Client: The target is a response regulator receiver domain-containing protein from Bacteroidota: MKVLIAEDETLLLKLLTDKFQKEDFEVIACPDGFSAIEMYDKEFPDIVITDLQMPFSNGFELIFHIRNTRESSTPIIVLSNTNIESKIITSLELGASDFIEKPFRLNELIMRVRRLINVSLVRH

The starting binder is a nanobody: EVQLVESGGGLVQPGGSLTLSCAASGSYVSDMVLAWYRQAPGKKRELVAGITVDGDTFYMDSVKGRFTISRDNAKNSVYLQMNSLRAEDTAVYYCTALNDGSPDDEITMYWGQGTLVTVSS

Modelled complex:
Amino acid sequence: MKVLIAEDETLLLKLLTDKFQKEDFEVIACPDGFSAIEMYDKEFPDIVITDLQMPFSNGFELIFHIRNTRESSTPIIVLSNTNIESKIITSLELGASDFIEKPFRLNELIMRVRRLINVSLVRH
Amino acid sequence: EVQLVESGGGLVQPGGSLTLSCAASGSYVSDMVLAWYRQAPGKKRELVAGITVDGDTFYMDSVKGRFTISRDNAKNSVYLQMNSLRAEDTAVYYCTALNDGSPDDEITMYWGQGTLVTVSS
Repeated sequence: MKVLIAEDETLLLKLLTDKFQKEDFEVIACPDGFSAIEMYDKEFPDIVITDLQMPFSNGFELIFHIRNTRESSTPIIVLSNTNIESKIITSLELGASDFIEKPFRLNELIMRVRRLINVSLVRH
Repeated sequence: EVQLVESGGGLVQPGGSLTLSCAASGSYVSDMVLAWYRQAPGKKRELVAGITVDGDTFYMDSVKGRFTISRDNAKNSVYLQMNSLRAEDTAVYYCTALNDGSPDDEITMYWGQGTLVTVSS
């Protein structure tokens, strides 16, 4: 299983990469939204995890790219340190599959990732 | 729940050295990843160096060979030895600690308030 992680906090990105690799995922680590869009198109990940606020291209643009430009149903989890309701609603309306507020529990993130991948596989 | 206090910043000439220190309180950081970030005026904050729980270190390319991160778990502290300083190293330096969420805790980053390093001739 291949996960794309878009996160501009370098230390958090390294931690998530290591933890997902230990869970037997192939990890595509992207430090900004532009590289995340580029690598999505190149690597065809099974799931995307993205922050909303990143340099060069934000997480909303990545969601829009996946859902509208590529017309893909790839599961998307948003990780964000915002509790602003309008941003949460906008991400879900653009087509995010789930939203997790920072700080968060790794076991919960992994469980939601596995659930979304399993639902995707069963339906297709 | 973790407070981080940096010290050791100041004015130094190009080619000089500084040692930054960061003392943690409120909880032990021995099971956390420790790191230094920096932010120059008008620029994004960037990771400078980090050290894992097991003592493995990593550095941004521009500081490799010049900076050394270390930790002293008995003193609940992390250090950054900065040698061969350049004007481009001028920034506010922030100590960070990352709780990695083991075994079933929240992944949390803690930040210090920063210490200014100015490299000027």

Where do they meet?

Consultant: The nanobody covers a helix bearing the target's Leu11 and Leu15, while its CDR3 runs along the target loop from Pro103 to Arg105. Numbering is sequential along each chain, with no antibody scheme. All structures and outcomes here come from comparing computed models, and none is measured.

Client: Would the nanobody be predicted to bind better or worse after I107S?

Consultant: Far worse. Its CDR3 residue Ile107 rests against the target's Leu15, Phe104 and Leu106, with a backbone hydrogen bond to Phe104. With serine, no reliable binding arrangement emerges. A small polar side chain probably leaves that greasy patch poorly covered.

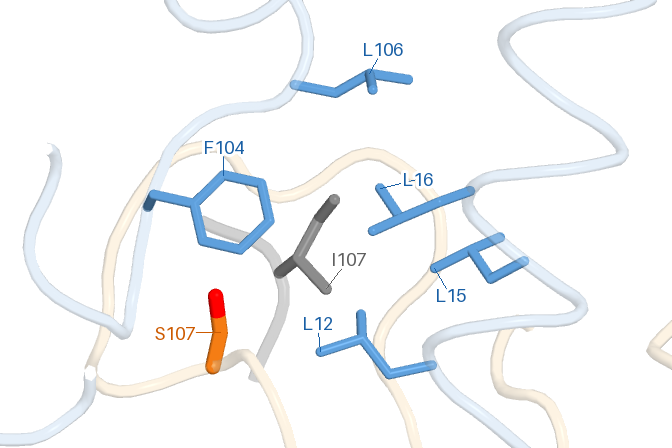
I107S is overlaid on the earlier pose, with the old side chain gray, the new one orange, and target Leu12, Leu15, Leu16, Phe104 and Leu106 blue. In every panel, a dashed line is a polar contact in that particular model; a bond that most other predictions lack is treated as absent in the text.

Client: Is the D105W mutant expected to bind worse than the baseline, our best design so far?

Consultant: No, it is about equivalent. At this CDR3 position, aspartate and tryptophan alike only graze the target's Phe104, Arg105 and Leu106, so the large ring seems to find nothing to fill. Asp105 stays.

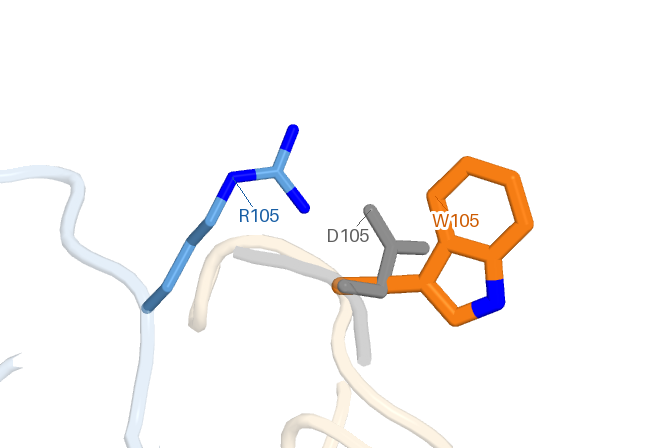
D105W is shown beside target Arg105.

Client: How does a mutant with A35M, T96Y and D104L compare with the baseline in predicted affinity?

Consultant: It falls far short. In the baseline, Ala35 of CDR1 sits against target Leu11, Thr96 of CDR3 brushes it, and Asp104 of CDR3 makes a salt bridge and a backbone hydrogen bond with target Arg105. The mutant cannot be placed with confidence. Crowding around Leu11 or the lost charge could be responsible, but the mutations are not separated.

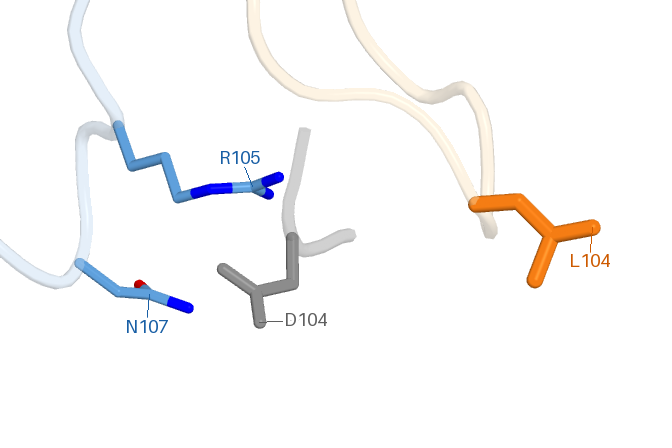
D104L is overlaid on the earlier pose near target Arg105 and Asn107.

Client: True or false: compared with the baseline, I107V changes modelled binding very little.

Consultant: False; predicted binding improves, and this becomes the baseline. Valine keeps the contacts with target Leu15, Phe104 and Leu106 and the backbone bond to Phe104. Elsewhere, binder Asp100 loses its salt bridge to target Lys19, and binder Ser102 its hydrogen bond to that lysine. The shorter hydrophobic side chain may fit more comfortably, though the contacts do not explain the gain.

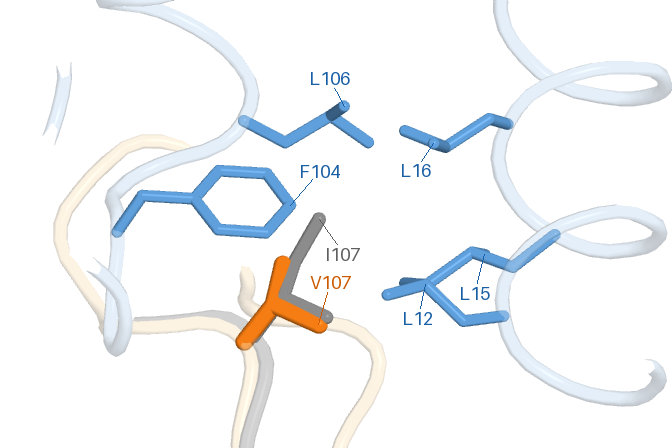
I107V is shown among target Leu12, Leu15, Leu16, Phe104 and Leu106.

Client: Would you expect better or worse binding after V107N?

Consultant: Much worse. Valine lies against target Leu15, Phe104 and Leu106, whereas the asparagine mutant has no convincing docked position. The two residues are similar in size, which suggests that the trouble is polarity: an amide is costly to bury without hydrogen-bonding partners.

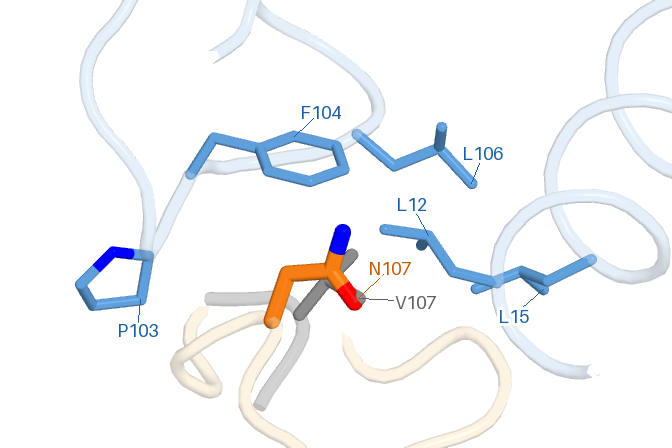
V107N is overlaid on the earlier pose among target Leu12, Leu15, Pro103, Phe104 and Leu106.

Client: Is the L98E mutant predicted to bind worse than the baseline?

Consultant: Yes, far worse. Leu98 in CDR3 touches both Leu11 and Leu15 on the target helix, and with glutamate the predicted complex becomes uncertain. The likely cost is trading a hydrophobic contact for a charge pressed against leucines.

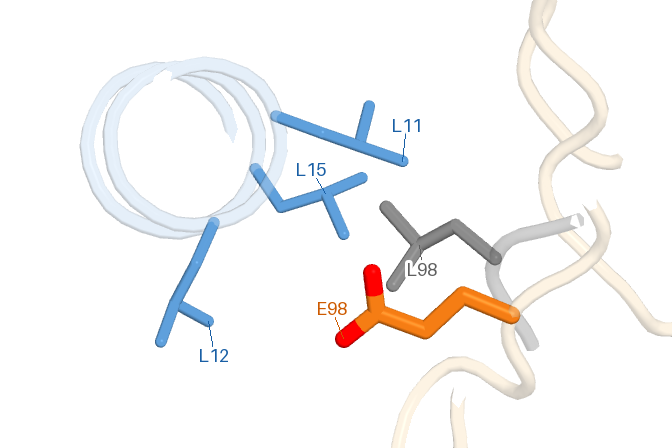
L98E is shown with target Leu11, Leu12 and Leu15.

Client: Where do V33I, L98D and D100E together leave the expected affinity?

Consultant: Far below the baseline. Val33 in CDR1 contacts target Leu11, Asp100 in CDR3 contacts target Leu15, and binder Leu98 spans both. The mutant has no dependable placement. Given L98E, I suspect the acid at position 98, although the other mutations may contribute.

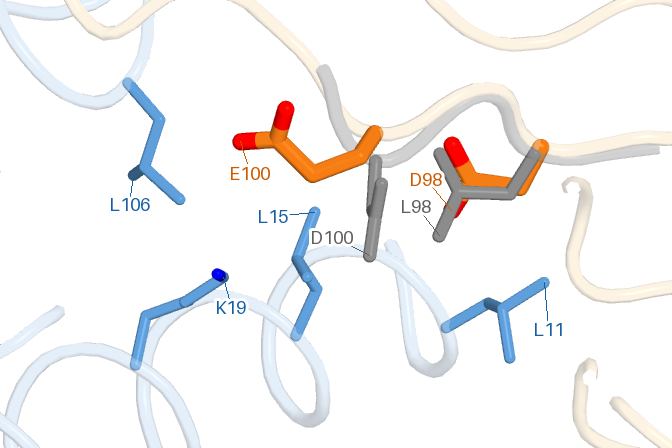
D100E and L98D are overlaid on the earlier pose near target Leu11, Leu15, Lys19 and Leu106.

Client: True or false: V107P makes little difference to predicted binding.

Consultant: False; it deteriorates sharply, and the model settles on no clear complex. Besides its hydrophobic contacts, binder Val107 pairs its backbone with that of target Phe104. Proline lacks an amide hydrogen and restricts the backbone, so it plausibly disrupts that pairing or the shape of CDR3.

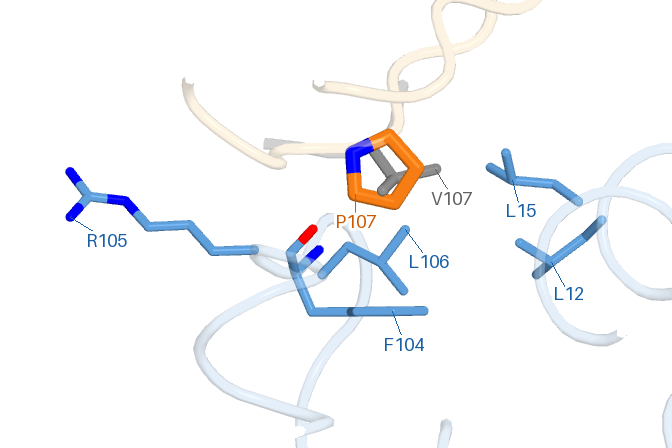
V107P is overlaid on the earlier pose among target Leu12, Leu15, Phe104, Arg105 and Leu106.

Client: Would the nanobody bind better or worse in the model after V33L, D100E and D104S?

Consultant: Neither, it should be similar, so the baseline stands. Binder Leu33 contacts target Leu11 as valine does. Glu100 keeps the contact with target Leu15 and adds a salt bridge to Lys19, while Ser104 loses the backbone hydrogen bond to target Arg105. These effects may cancel, or each may be small.

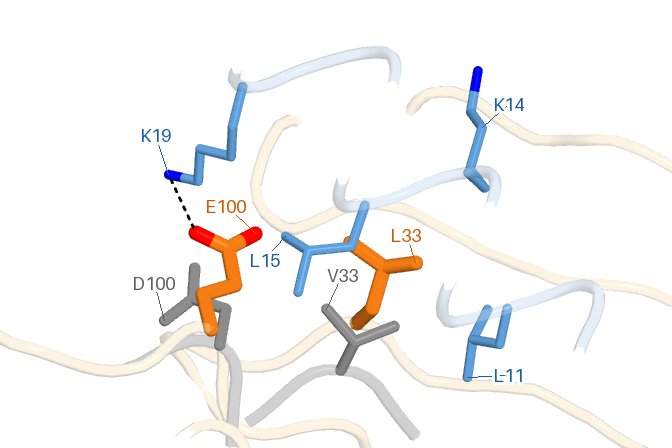
D100E and V33L are shown with target Leu11, Lys14, Leu15 and Lys19.

Client: Is the D100A mutant a worse binder than the baseline, as computed?

Consultant: Yes, it is worse. Alanine still touches target Leu15, as aspartate does. Elsewhere, binder Glu106 loses its contact with target Phe104, and binder Pro103 gains a backbone hydrogen bond with target Asn107. Asp100 may help set the shape of CDR3, but the contacts give no clear cause.

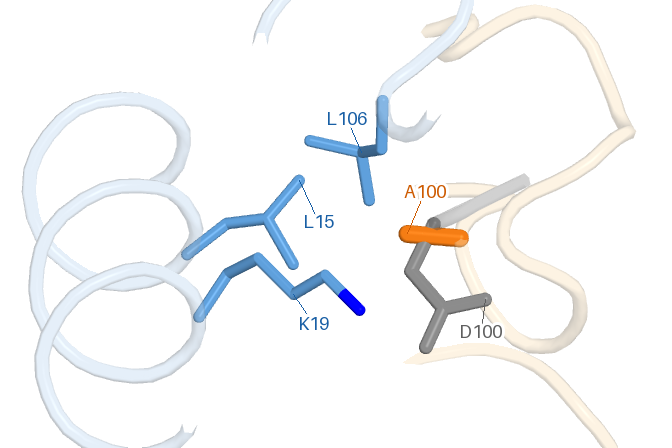
D100A is shown with target Leu15, Lys19 and Leu106.

Client: How does the predicted affinity compare after V29I, T52D and D105T?

Consultant: It matches the baseline closely, and none is kept. Positions 29 in CDR1 and 52 in CDR2 make no lasting target contact before or after, and position 105 still only skims target Phe104 and Arg105. Binder Asp100 and Ser102 regain their bonds to target Lys19, while Val107 loses touch with target Leu106.

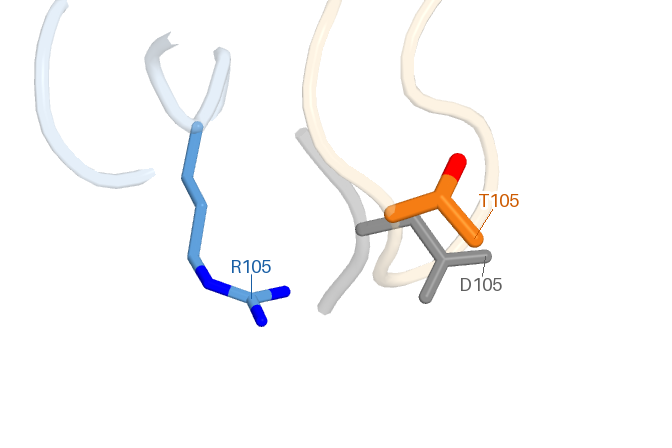
D105T is shown beside target Arg105.

Client: True or false: combining V33L, E106Y and V107W changes modelled binding very little.

Consultant: False; predicted binding improves greatly, and all three enter the baseline. Binder Trp107 keeps the packing and backbone bond with target Phe104, but trades Leu15 and Leu106 for Leu12, Lys102 and Pro103. Its CDR3 neighbour Tyr106 lies along target Pro103, Phe104 and Arg105 as glutamate does, and Leu33 stays on target Leu11. Binder Asp104 loses its backbone bond to target Arg105. The broad indole bridging helix and loop is a tempting explanation, but no mutant isolates it.

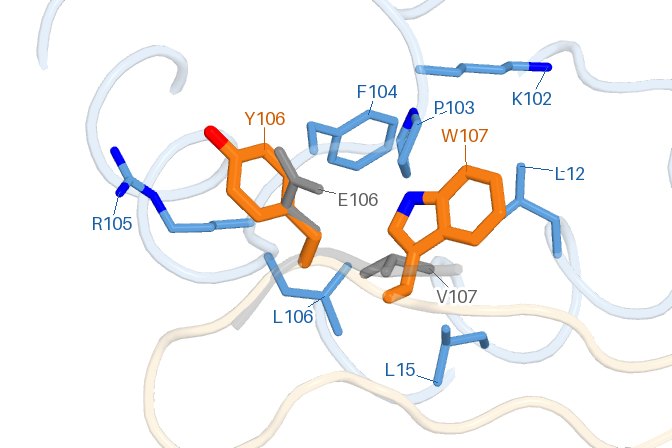
V107W and E106Y are shown with target Leu12, Leu15, Lys102, Pro103, Phe104, Arg105 and Leu106.

Client: Would predicted binding be better or worse after A35L, D104S and Y106E?

Consultant: Far worse, apparently. In the baseline, Ala35 meets target Leu11, Asp104 lightly touches target Arg105 and Asn107, and Tyr106 lines the target loop. The mutant yields no trustworthy complex. Since Ser104 and Glu106 are each tolerated in earlier designs, bulk at position 35 is my main suspect, though unproven.

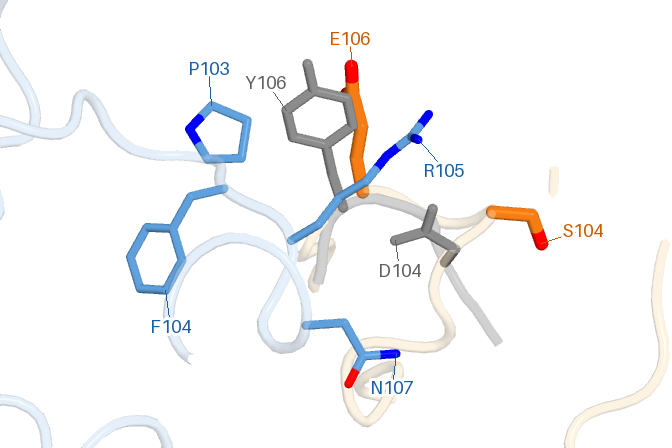
Y106E and D104S are shown with target Pro103, Phe104, Arg105 and Asn107.

Client: Is the mutant with A35S, P103Y and D105L expected to bind worse than the baseline?

Consultant: Yes, by a wide margin, and its position on the target is unresolved. Serine puts a hydroxyl where Ala35 meets target Leu11. Tyrosine replaces the rigid CDR3 Pro103, whose backbone hydrogen-bonds to target Asn107. Either could hurt. Binder position 105 makes only glancing contact and accepts other residues earlier, so it seems less likely to blame.

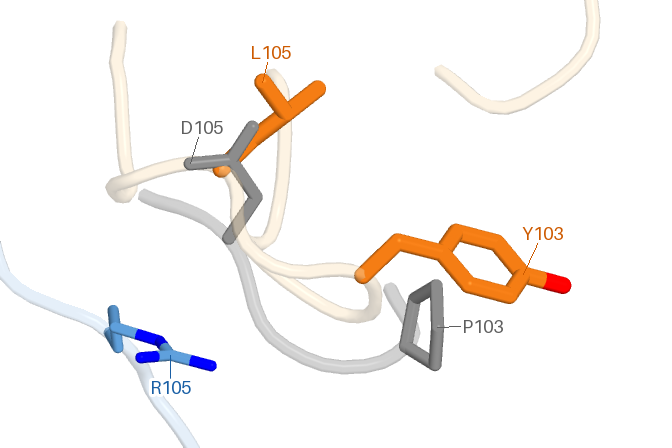
D105L and P103Y are shown near target Arg105.

Client: I would like to know how L98V compares with the baseline in computed affinity.

Consultant: It falls a long way short. Binder Leu98 reaches target Leu11 and Leu15, but with valine the model finds no secure fit. Valine is hydrophobic too, so this position seems to need leucine's length and shape as well.

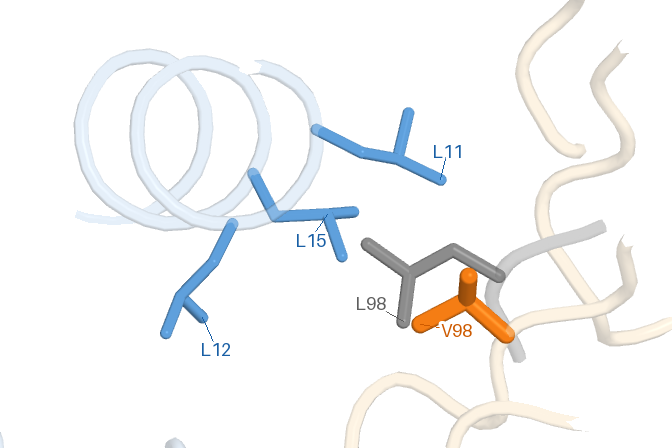
L98V is shown with target Leu11, Leu12 and Leu15.

Client: True or false: Y106V leaves predicted binding almost unchanged.

Consultant: False; it improves, and the mutation is kept. Valine holds on to target Pro103 and Phe104 but gives up tyrosine's contact with Arg105. Binder Asp104 recovers its backbone hydrogen bond to that arginine, and Asp100 now touches target Leu106. A compact side chain may let CDR3 settle more closely against the target.

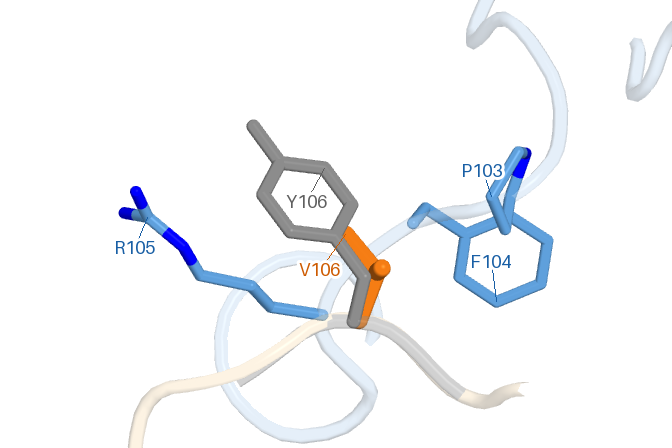
Y106V is shown with target Pro103, Phe104 and Arg105.

Client: Which design comes out best overall?

Consultant: The one carrying V33L, E106V and I107W relative to the start, over which its predicted binding is far better: EVQLVESGGGLVQPGGSLTLSCAASGSYVSDMLLAWYRQAPGKKRELVAGITVDGDTFYMDSVKGRFTISRDNAKNSVYLQMNSLRAEDTAVYYCTALNDGSPDDVWTMYWGQGTLVTVSS

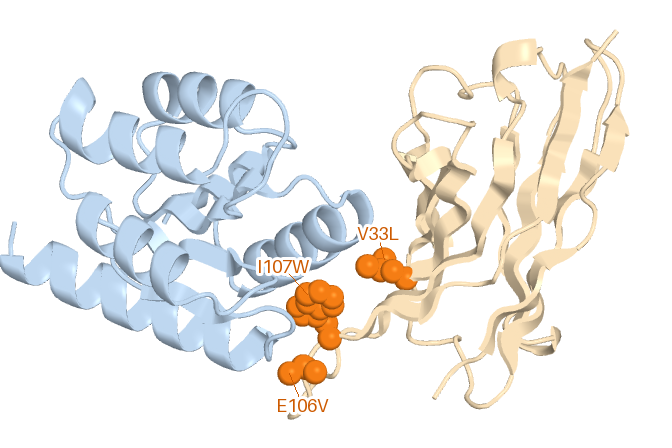
The whole final complex has the target in pale blue and the binder in pale orange, with side chains that differ from the start as orange spheres.

Client: What does this target want from a binder?

Consultant: The predictions favor hydrophobic cover for the target's Leu11 and Leu15. Binder Leu98 and Leu33 touch both, while Ala35, Tyr37, Leu47, Phe58 and Met109 surround Leu11. They favor leucine at 98 over an acid or the shorter valine. Alanine is the cautious choice at 35, although its replacements all come with other mutations.

Along the target loop, they favor a hydrophobic residue at binder position 107 that can pair its backbone with target Phe104, with tryptophan in the best design. Serine, asparagine and proline are the ones to avoid there. At binder position 106, compact valine is preferred to tyrosine, and at 100, aspartate to alanine. Changing binder position 105 or restoring the salt bridge to target Lys19 brings no evident predicted gain.